User: The target is a bacterial methylated-DNA--protein-cysteine methyltransferase.

Target sequence: MMKAYIQEISHEILNATVVGNDNVVYAVVIGDRKMPEWIYKKLKVVNGENKAAKQIMEYLEGLRKSFSVKPVYLIGTPFQIKVWEETLRIPYGSVISYKALAEKLGIPKGARAIGAALGKNPIPIIVPCHRVLRSDGKIGGFSAGIEVKKRLLSLEAESKD

Starting minibinder sequence: MTAEEARRQLREAEEAGLPPDIVMGAEALLSLAQGPAEDSTPEEDREFQEEILRKLREARRRAQ

Folding the sequences together gives this model.
């Protein structure tokens, strides 16, 4: 069973629990949400600092625009992972629509399927599902709540240039 | 379709050993059944479902 460090971080934008080891991140759980059971079933979890948590804190402080840690998906269907991997390519300070993401994935009519997959993202922030909006410009949903999504978008807009 | 029906389509595709891209289509059907209706119309959802079901039927014929 692979070892991972679990670290809580606290910031005025959000609180989160980050699970990672060395250059790998396995999960980010925002707010007071229940830790998924798969974390404890698939990983030997030990309290301790991890690089992903440090990088997320730097990002929240406005000091980091890209992450060097690598997402490793211990859960997710091949379709979900394909969606998350394409989402990972959205640059800091940029947004795209669910429809545009569906087009990039070769399923132009599948925007709703994309939205559902994004809602299951195990590594929000690092895999930037908050950067995906509705084509009409409305914000859409976010697993940690719309207010957190707005704050992340505002942070990135303030630091873009 | 319902999430139960989509799960059945996925299970049957896996059991039949259909090509990975076709199985991924069945996974997308499940995602569609579970997703919010954000950024899509009922017509778009229906067209997506029909396209995926067409590909599944073709793959099953080729596997026979």

All structures here are modelled, and all effects on binding are predicted from them rather than measured.

Is P36S in the binder tolerated without loss of affinity?

Model: No, predicted affinity drops. P36 sits in the binder's loop, where its backbone hydrogen-bonds to the target's R112. With serine, no reliable binding pose emerges. Proline may help hold this loop in shape in the starting design, which remains the parent.

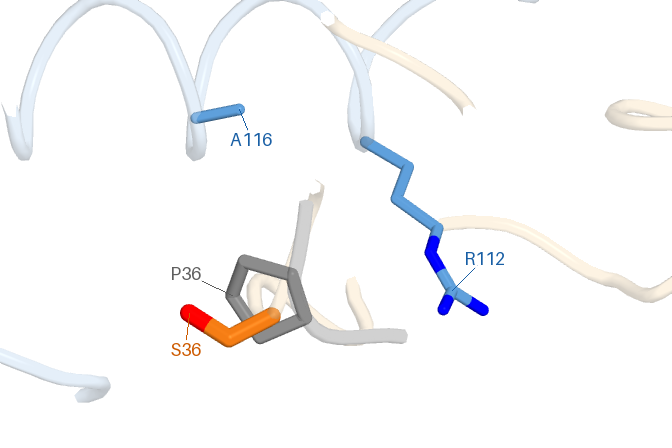
P36S near target residues R112 and A116, with the old side chain gray, the new one orange and the target's residues blue. The close-ups each come from a single predicted structure, whose polar contacts are dashed; the text follows the consensus of the predictions, so the two can differ.

User: Is F48V harmful or helpful to the complex?

Model: Harmful, by the prediction. F48, in the binder's third helix, rests against the target's I107, K109 and G110, and the valine design cannot be placed with confidence. A short, branched side chain probably cannot span that target loop as the ring does. F48 stays.

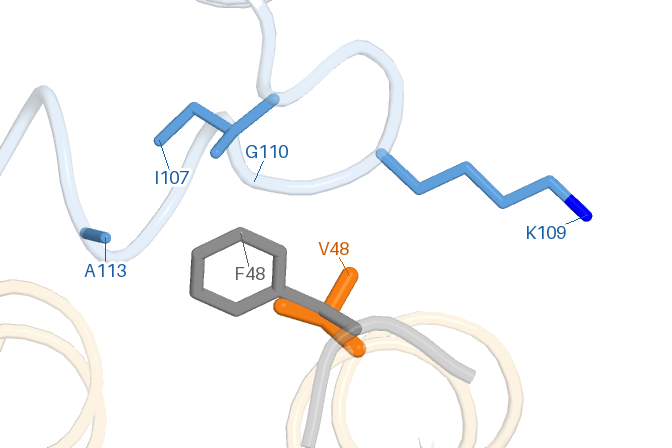
F48V beside target residues I107, K109, G110 and A113.

User: What would you expect L32I to do to the strength of binding?

Model: Probably weaken it a great deal. L32, in the binder's second helix, lies against the target's R112 and hydrogen-bonds to it through the backbone. Isoleucine leaves the pose uncertain. The two residues are equal in size, so branching close to the backbone may be what disturbs the fit. The parent is unchanged.

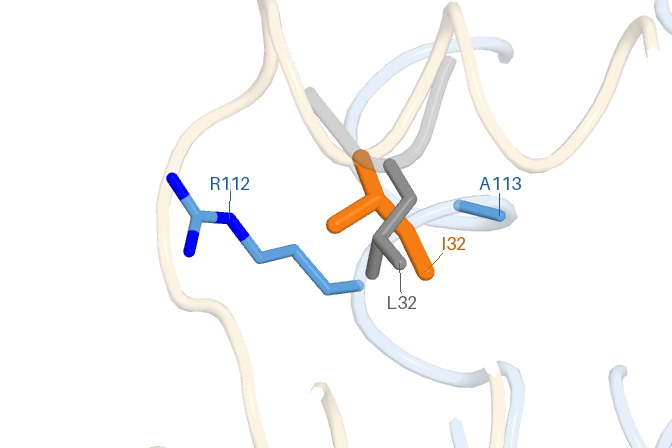
L32I with the target's R112 and A113.

User: Can the binder take E27A without losing affinity?

Model: Yes, and predicted affinity even improves greatly. E27, in the second helix, contacts the target's T77, P78 and F79 and hydrogen-bonds to the F79 backbone. Alanine keeps only the packing with T77 and F79. A small nonpolar group may suit this patch better than a carboxylate, which is costly to shield from water.

Contacts shift elsewhere too. The binder's A37 gains a backbone hydrogen bond to target R134, while binder E38 forms a salt bridge with R134 and packs against target Y98 instead of G140. Binder S31 loses its hydrogen bond to the backbone of target A113. The E27A design becomes the parent.

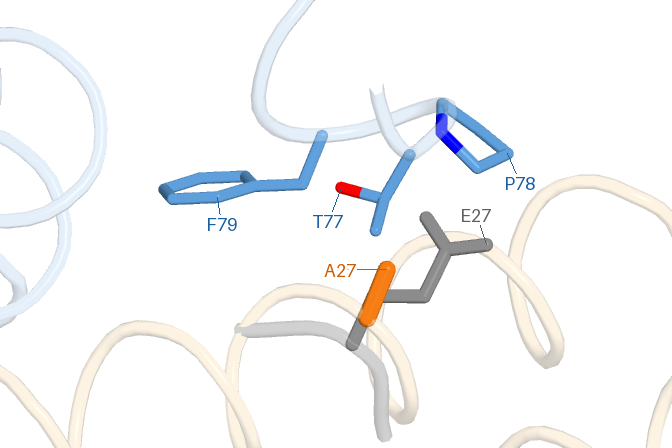
E27A next to target residues T77, P78 and F79.

User: On this parent, does P36S help or harm the complex?

Model: It is predicted to help. Here the loop proline only grazes the target's R112 and A116, and serine just brushes R112. Binder E38 also loses its hydrogen bond to the backbone of target G141, so the contacts don't explain the gain. The same mutation hurt the starting design, showing that an effect can depend on the rest of the sequence. P36S is carried forward with E27A.

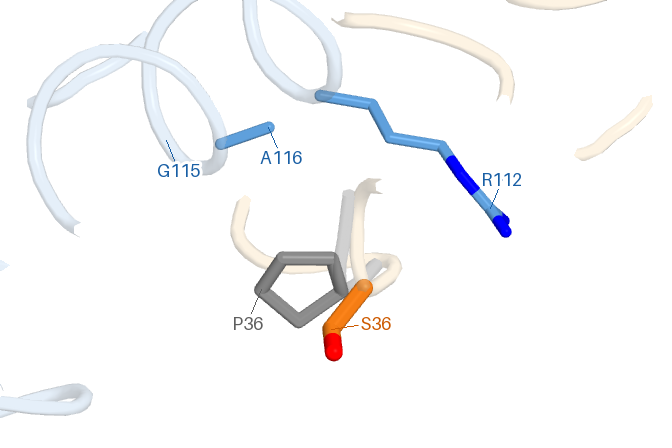
P36S with target residues R112, G115 and A116.

User: What should S31A do to binding, if anything?

Model: It is expected to weaken it sharply. Both residues at this second-helix position sit against the target's F79 and A113, so the contacts offer no clear cause. The hydroxyl seems to matter in some way that the packing doesn't reveal. The parent keeps S31.

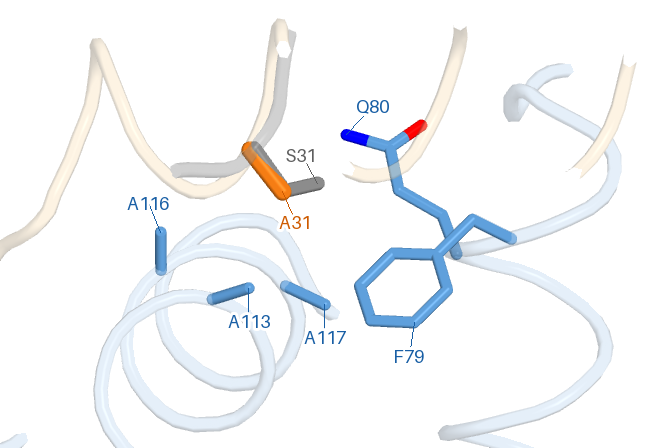
S31A among the target's F79, Q80, A113, A116 and A117.

User: Is E47S tolerated?

Model: No, much of the predicted affinity is lost. E47, in the binder's third helix, lies against the target's K109 and forms a salt bridge with it. Serine still touches the lysine and hydrogen-bonds to it, but a neutral hydroxyl is apparently a poor substitute for a negative charge. The mutation is dropped.

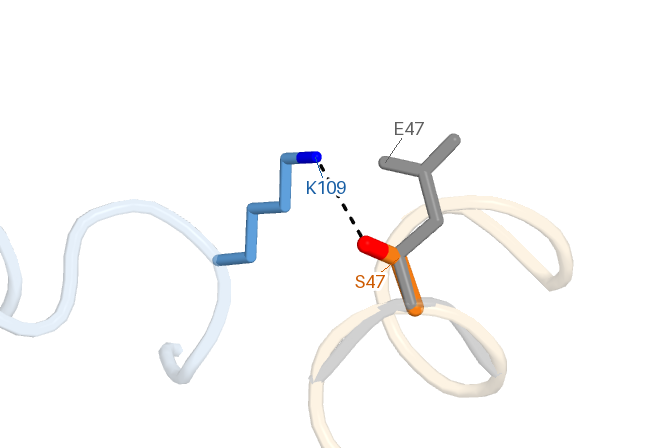
E47S beside the target's K109.

User: Is G35R helpful or harmful to the complex?

Model: Very harmful in the prediction. The backbone of G35, in the binder's loop, hydrogen-bonds to the target's R112, and the arginine design finds no dependable pose. The loop may need glycine's freedom to bend, or the added positive charge may repel R112. Glycine stays.

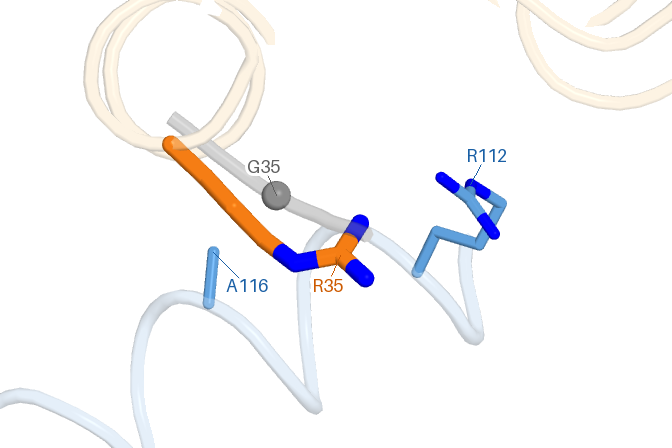
G35R near target residues R112 and A116.

User: How would you expect E47A to affect binding strength?

Model: It probably weakens it greatly. Alanine still touches the target's K109 but cannot form the salt bridge. In the binder's loop, E38 also loses its salt bridge to target R134, and D39 its hydrogen bond to the backbone of target Y98. Together with the serine result, this suggests that contact with K109 is not enough without the charge. E47 is retained.

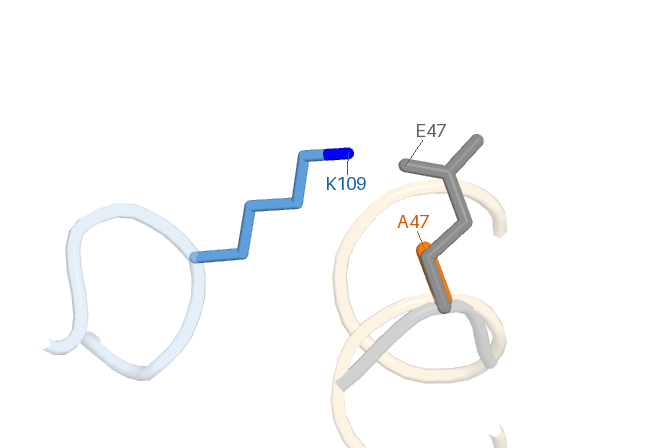
E47A with target residue K109.

User: Does affinity hold up with L10E?

Model: No, it is predicted to fall steeply. L10, in the binder's first helix, leans on the target's T77, and with glutamate the binding arrangement is uncertain. A charge may spoil that nonpolar contact or the packing of the binder's own helices. The parent keeps leucine.

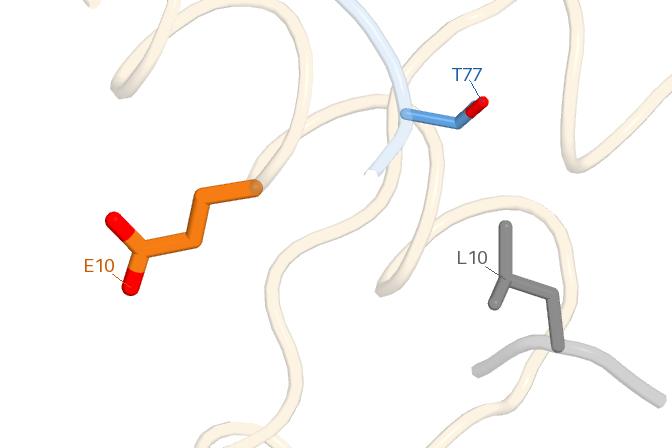
L10E near the target's T77, with the variant laid onto the parent's pose.

User: Does A28M harm or help the complex?

Model: It helps, according to the prediction. A28, in the second helix, touches the target's F79. Methionine keeps that contact and also reaches the target's I107, so its long, flexible side chain plausibly fills a hydrophobic space between them. A28M joins E27A and P36S in the parent.

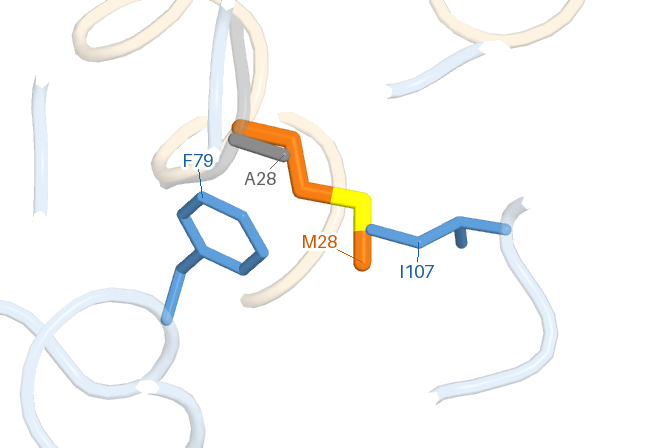
A28M with the target's F79 and I107.

User: What is L32E likely to do to binding?

Model: Probably weaken it. Glutamate preserves leucine's packing and backbone hydrogen bond with target R112 and adds contact with target A113, while binder D39 gains a backbone hydrogen bond to target K99. These additions don't account for the decline. No salt bridge to R112 appears, so the charge may be partly buried with little in return. L32 stays.

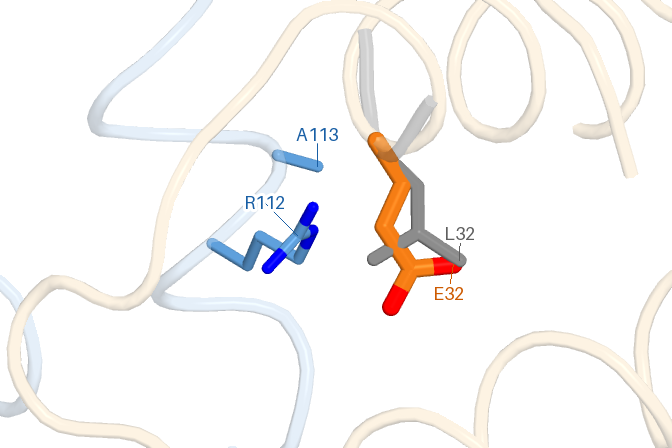
L32E beside target residues R112 and A113.

User: Is Q34E tolerated without loss of affinity?

Model: Yes, with predicted affinity about unchanged. Q34, at the end of the second helix, makes only glancing contact with the target's Q80, A116 and K120. Glutamate forms a salt bridge with K120, but perhaps that only repays the cost of drawing both charges away from water. The mutation is not carried forward.

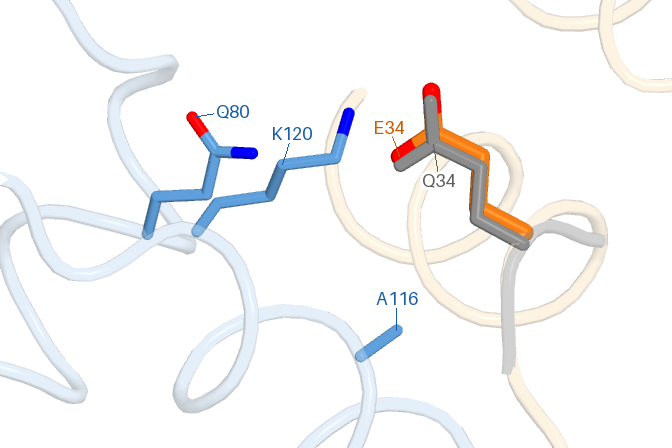
Q34E near the target's Q80, A116 and K120.

User: With M28 in place, is S31A harmful or helpful?

Model: Harmful, though the predicted loss is smaller than before. Alanine again matches serine's contacts with the target's F79 and A113, leaving the cause unclear. A loss on two different parents strengthens the case for serine, which stays.

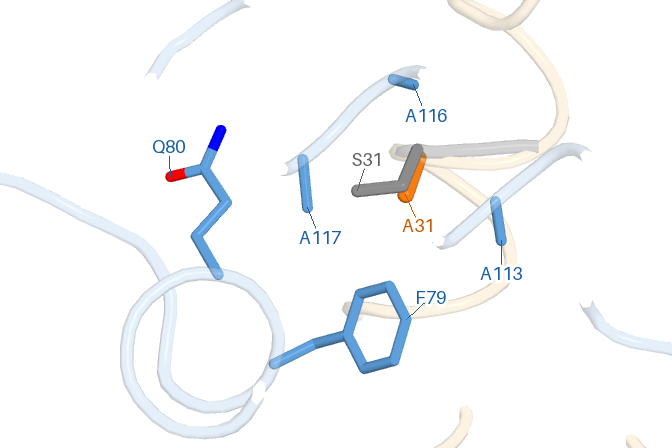
S31A with target residues F79, Q80, A113, A116 and A117.

User: What would you expect from E47D, if anything?

Model: Probably no real change in binding. Aspartate is shorter than glutamate, yet it keeps the salt bridge to the target's K109 and lies against that lysine. Set beside serine and alanine, it suggests that negative charge matters more here than exact length. With no clear gain, the parent keeps E47.

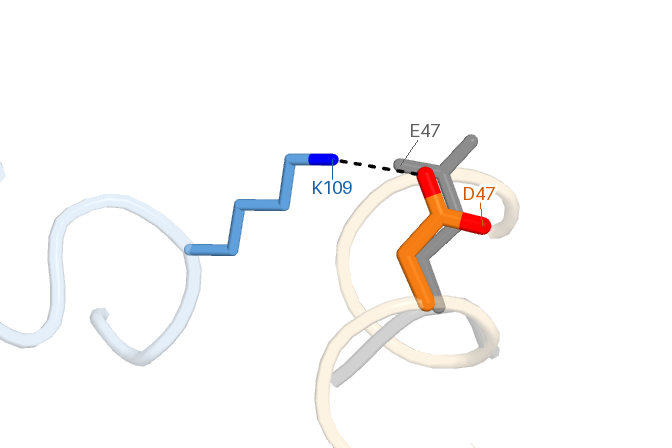
E47D next to the target's K109.

User: Can the binder accept D21E without losing affinity?

Model: Yes, computed affinity is about the same. Neither residue at this second-helix position makes lasting contact with the target, and the charge is conserved, which probably explains the indifference. The parent stays as it is.

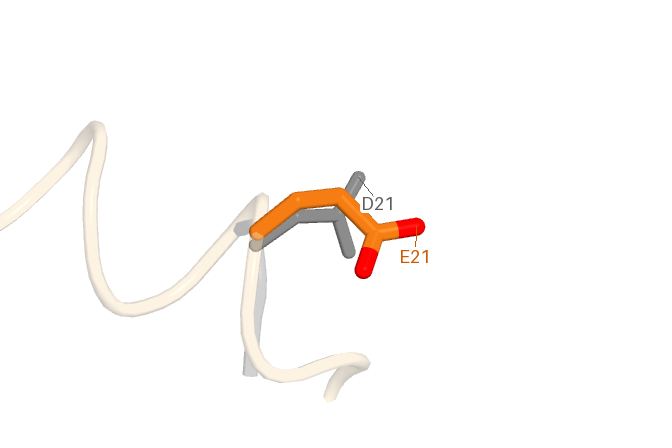
D21E, with no target residue close enough to be drawn.

User: Would Q34Y help or harm the complex?

Model: It is predicted to harm it badly. Glutamine only skims the target's Q80, A116 and K120, yet tyrosine leaves no trustworthy pose. Since glutamate is tolerated and is about the size of glutamine, the ring may be too bulky for this spot. Q34 remains.

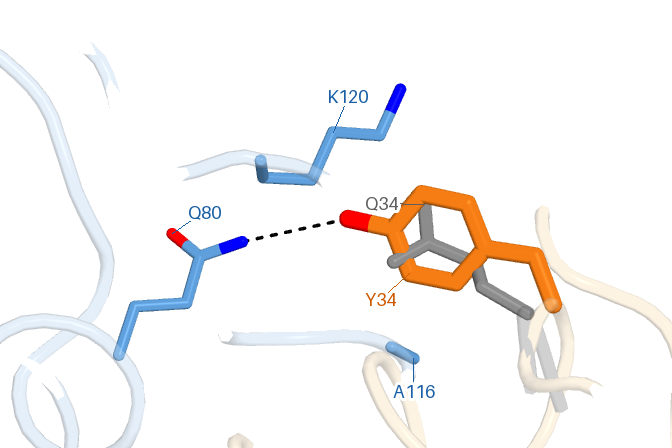
Q34Y beside target residues Q80, A116 and K120.

User: What do you expect A37Y to do to binding strength?

Model: Probably reduce it substantially. Both alanine and tyrosine at this loop position hydrogen-bond through the backbone to the target's R134, so the contacts leave the loss unexplained. The large ring might crowd the loop, but that is a guess. The parent keeps A37.

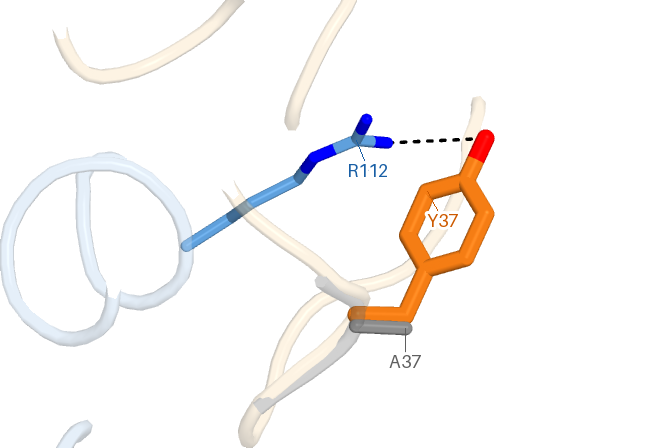
A37Y near the target's R112.

User: Is F48H tolerated?

Model: No, modelled affinity falls. Phenylalanine covers the target's I107, K109 and G110, whereas histidine keeps only K109. Binder L32 picks up contact with target A113, evidently without making up the difference. As with valine, the likely lesson is that this site prefers a large nonpolar ring. F48 stays.

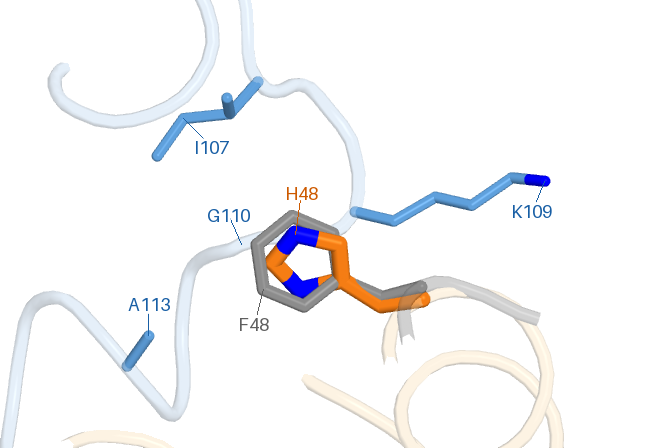
F48H with the target's I107, K109, G110 and A113.

User: Which design is best overall?

Model: The one carrying E27A, A28M and P36S. It is predicted to bind far better than the starting design, and its interface is modelled with confidence.

Final sequence: MTAEEARRQLREAEEAGLPPDIVMGAAMLLSLAQGSAEDSTPEEDREFQEEILRKLREARRRAQ

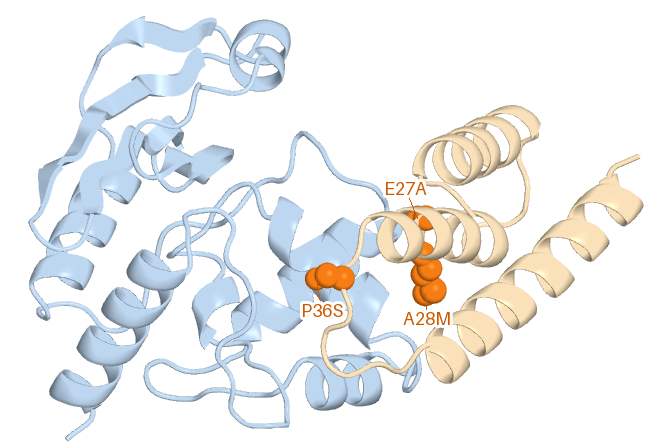
The whole final complex, with the target pale blue, the binder pale orange and the side chains that differ from the start as orange spheres.

User: What does this target want from a binder?

Model: The predictions favor mostly nonpolar packing around the target's F79. The binder's M24, A27, M28 and S31 all meet it, with L10 on nearby target T77. Alanine is preferred over glutamate at 27, and methionine, which reaches target I107, over alanine at 28. Position 31 does better with serine than alanine.

Along the target's stretch from I107 to R112, they favor phenylalanine at binder position 48, leucine at 32, and glutamate or aspartate at 47 to pair with target K109. The target's R112 is held by the backbones of binder L32 and G35 and by a salt bridge from D45.

In the binder's loop, the A37 backbone and the E38 side chain engage target R134, while D39 hydrogen-bonds to target Y98, K99 and S135. Serine is favored at 36, but only on the parent carrying E27A. Binder M24, E38, D39 and D45 are not mutated in any design, so their value is inferred from contacts alone.

The predictions argue against bulky replacements at binder positions 34, 35 and 37, glutamate at 10 or 32, isoleucine at 32, valine or histidine at 48, and removing the charge at 47. An added contact is no guarantee of a gain: Q34E makes a new salt bridge with about the same predicted binding, while E27A gives up a hydrogen bond and brings the largest predicted improvement.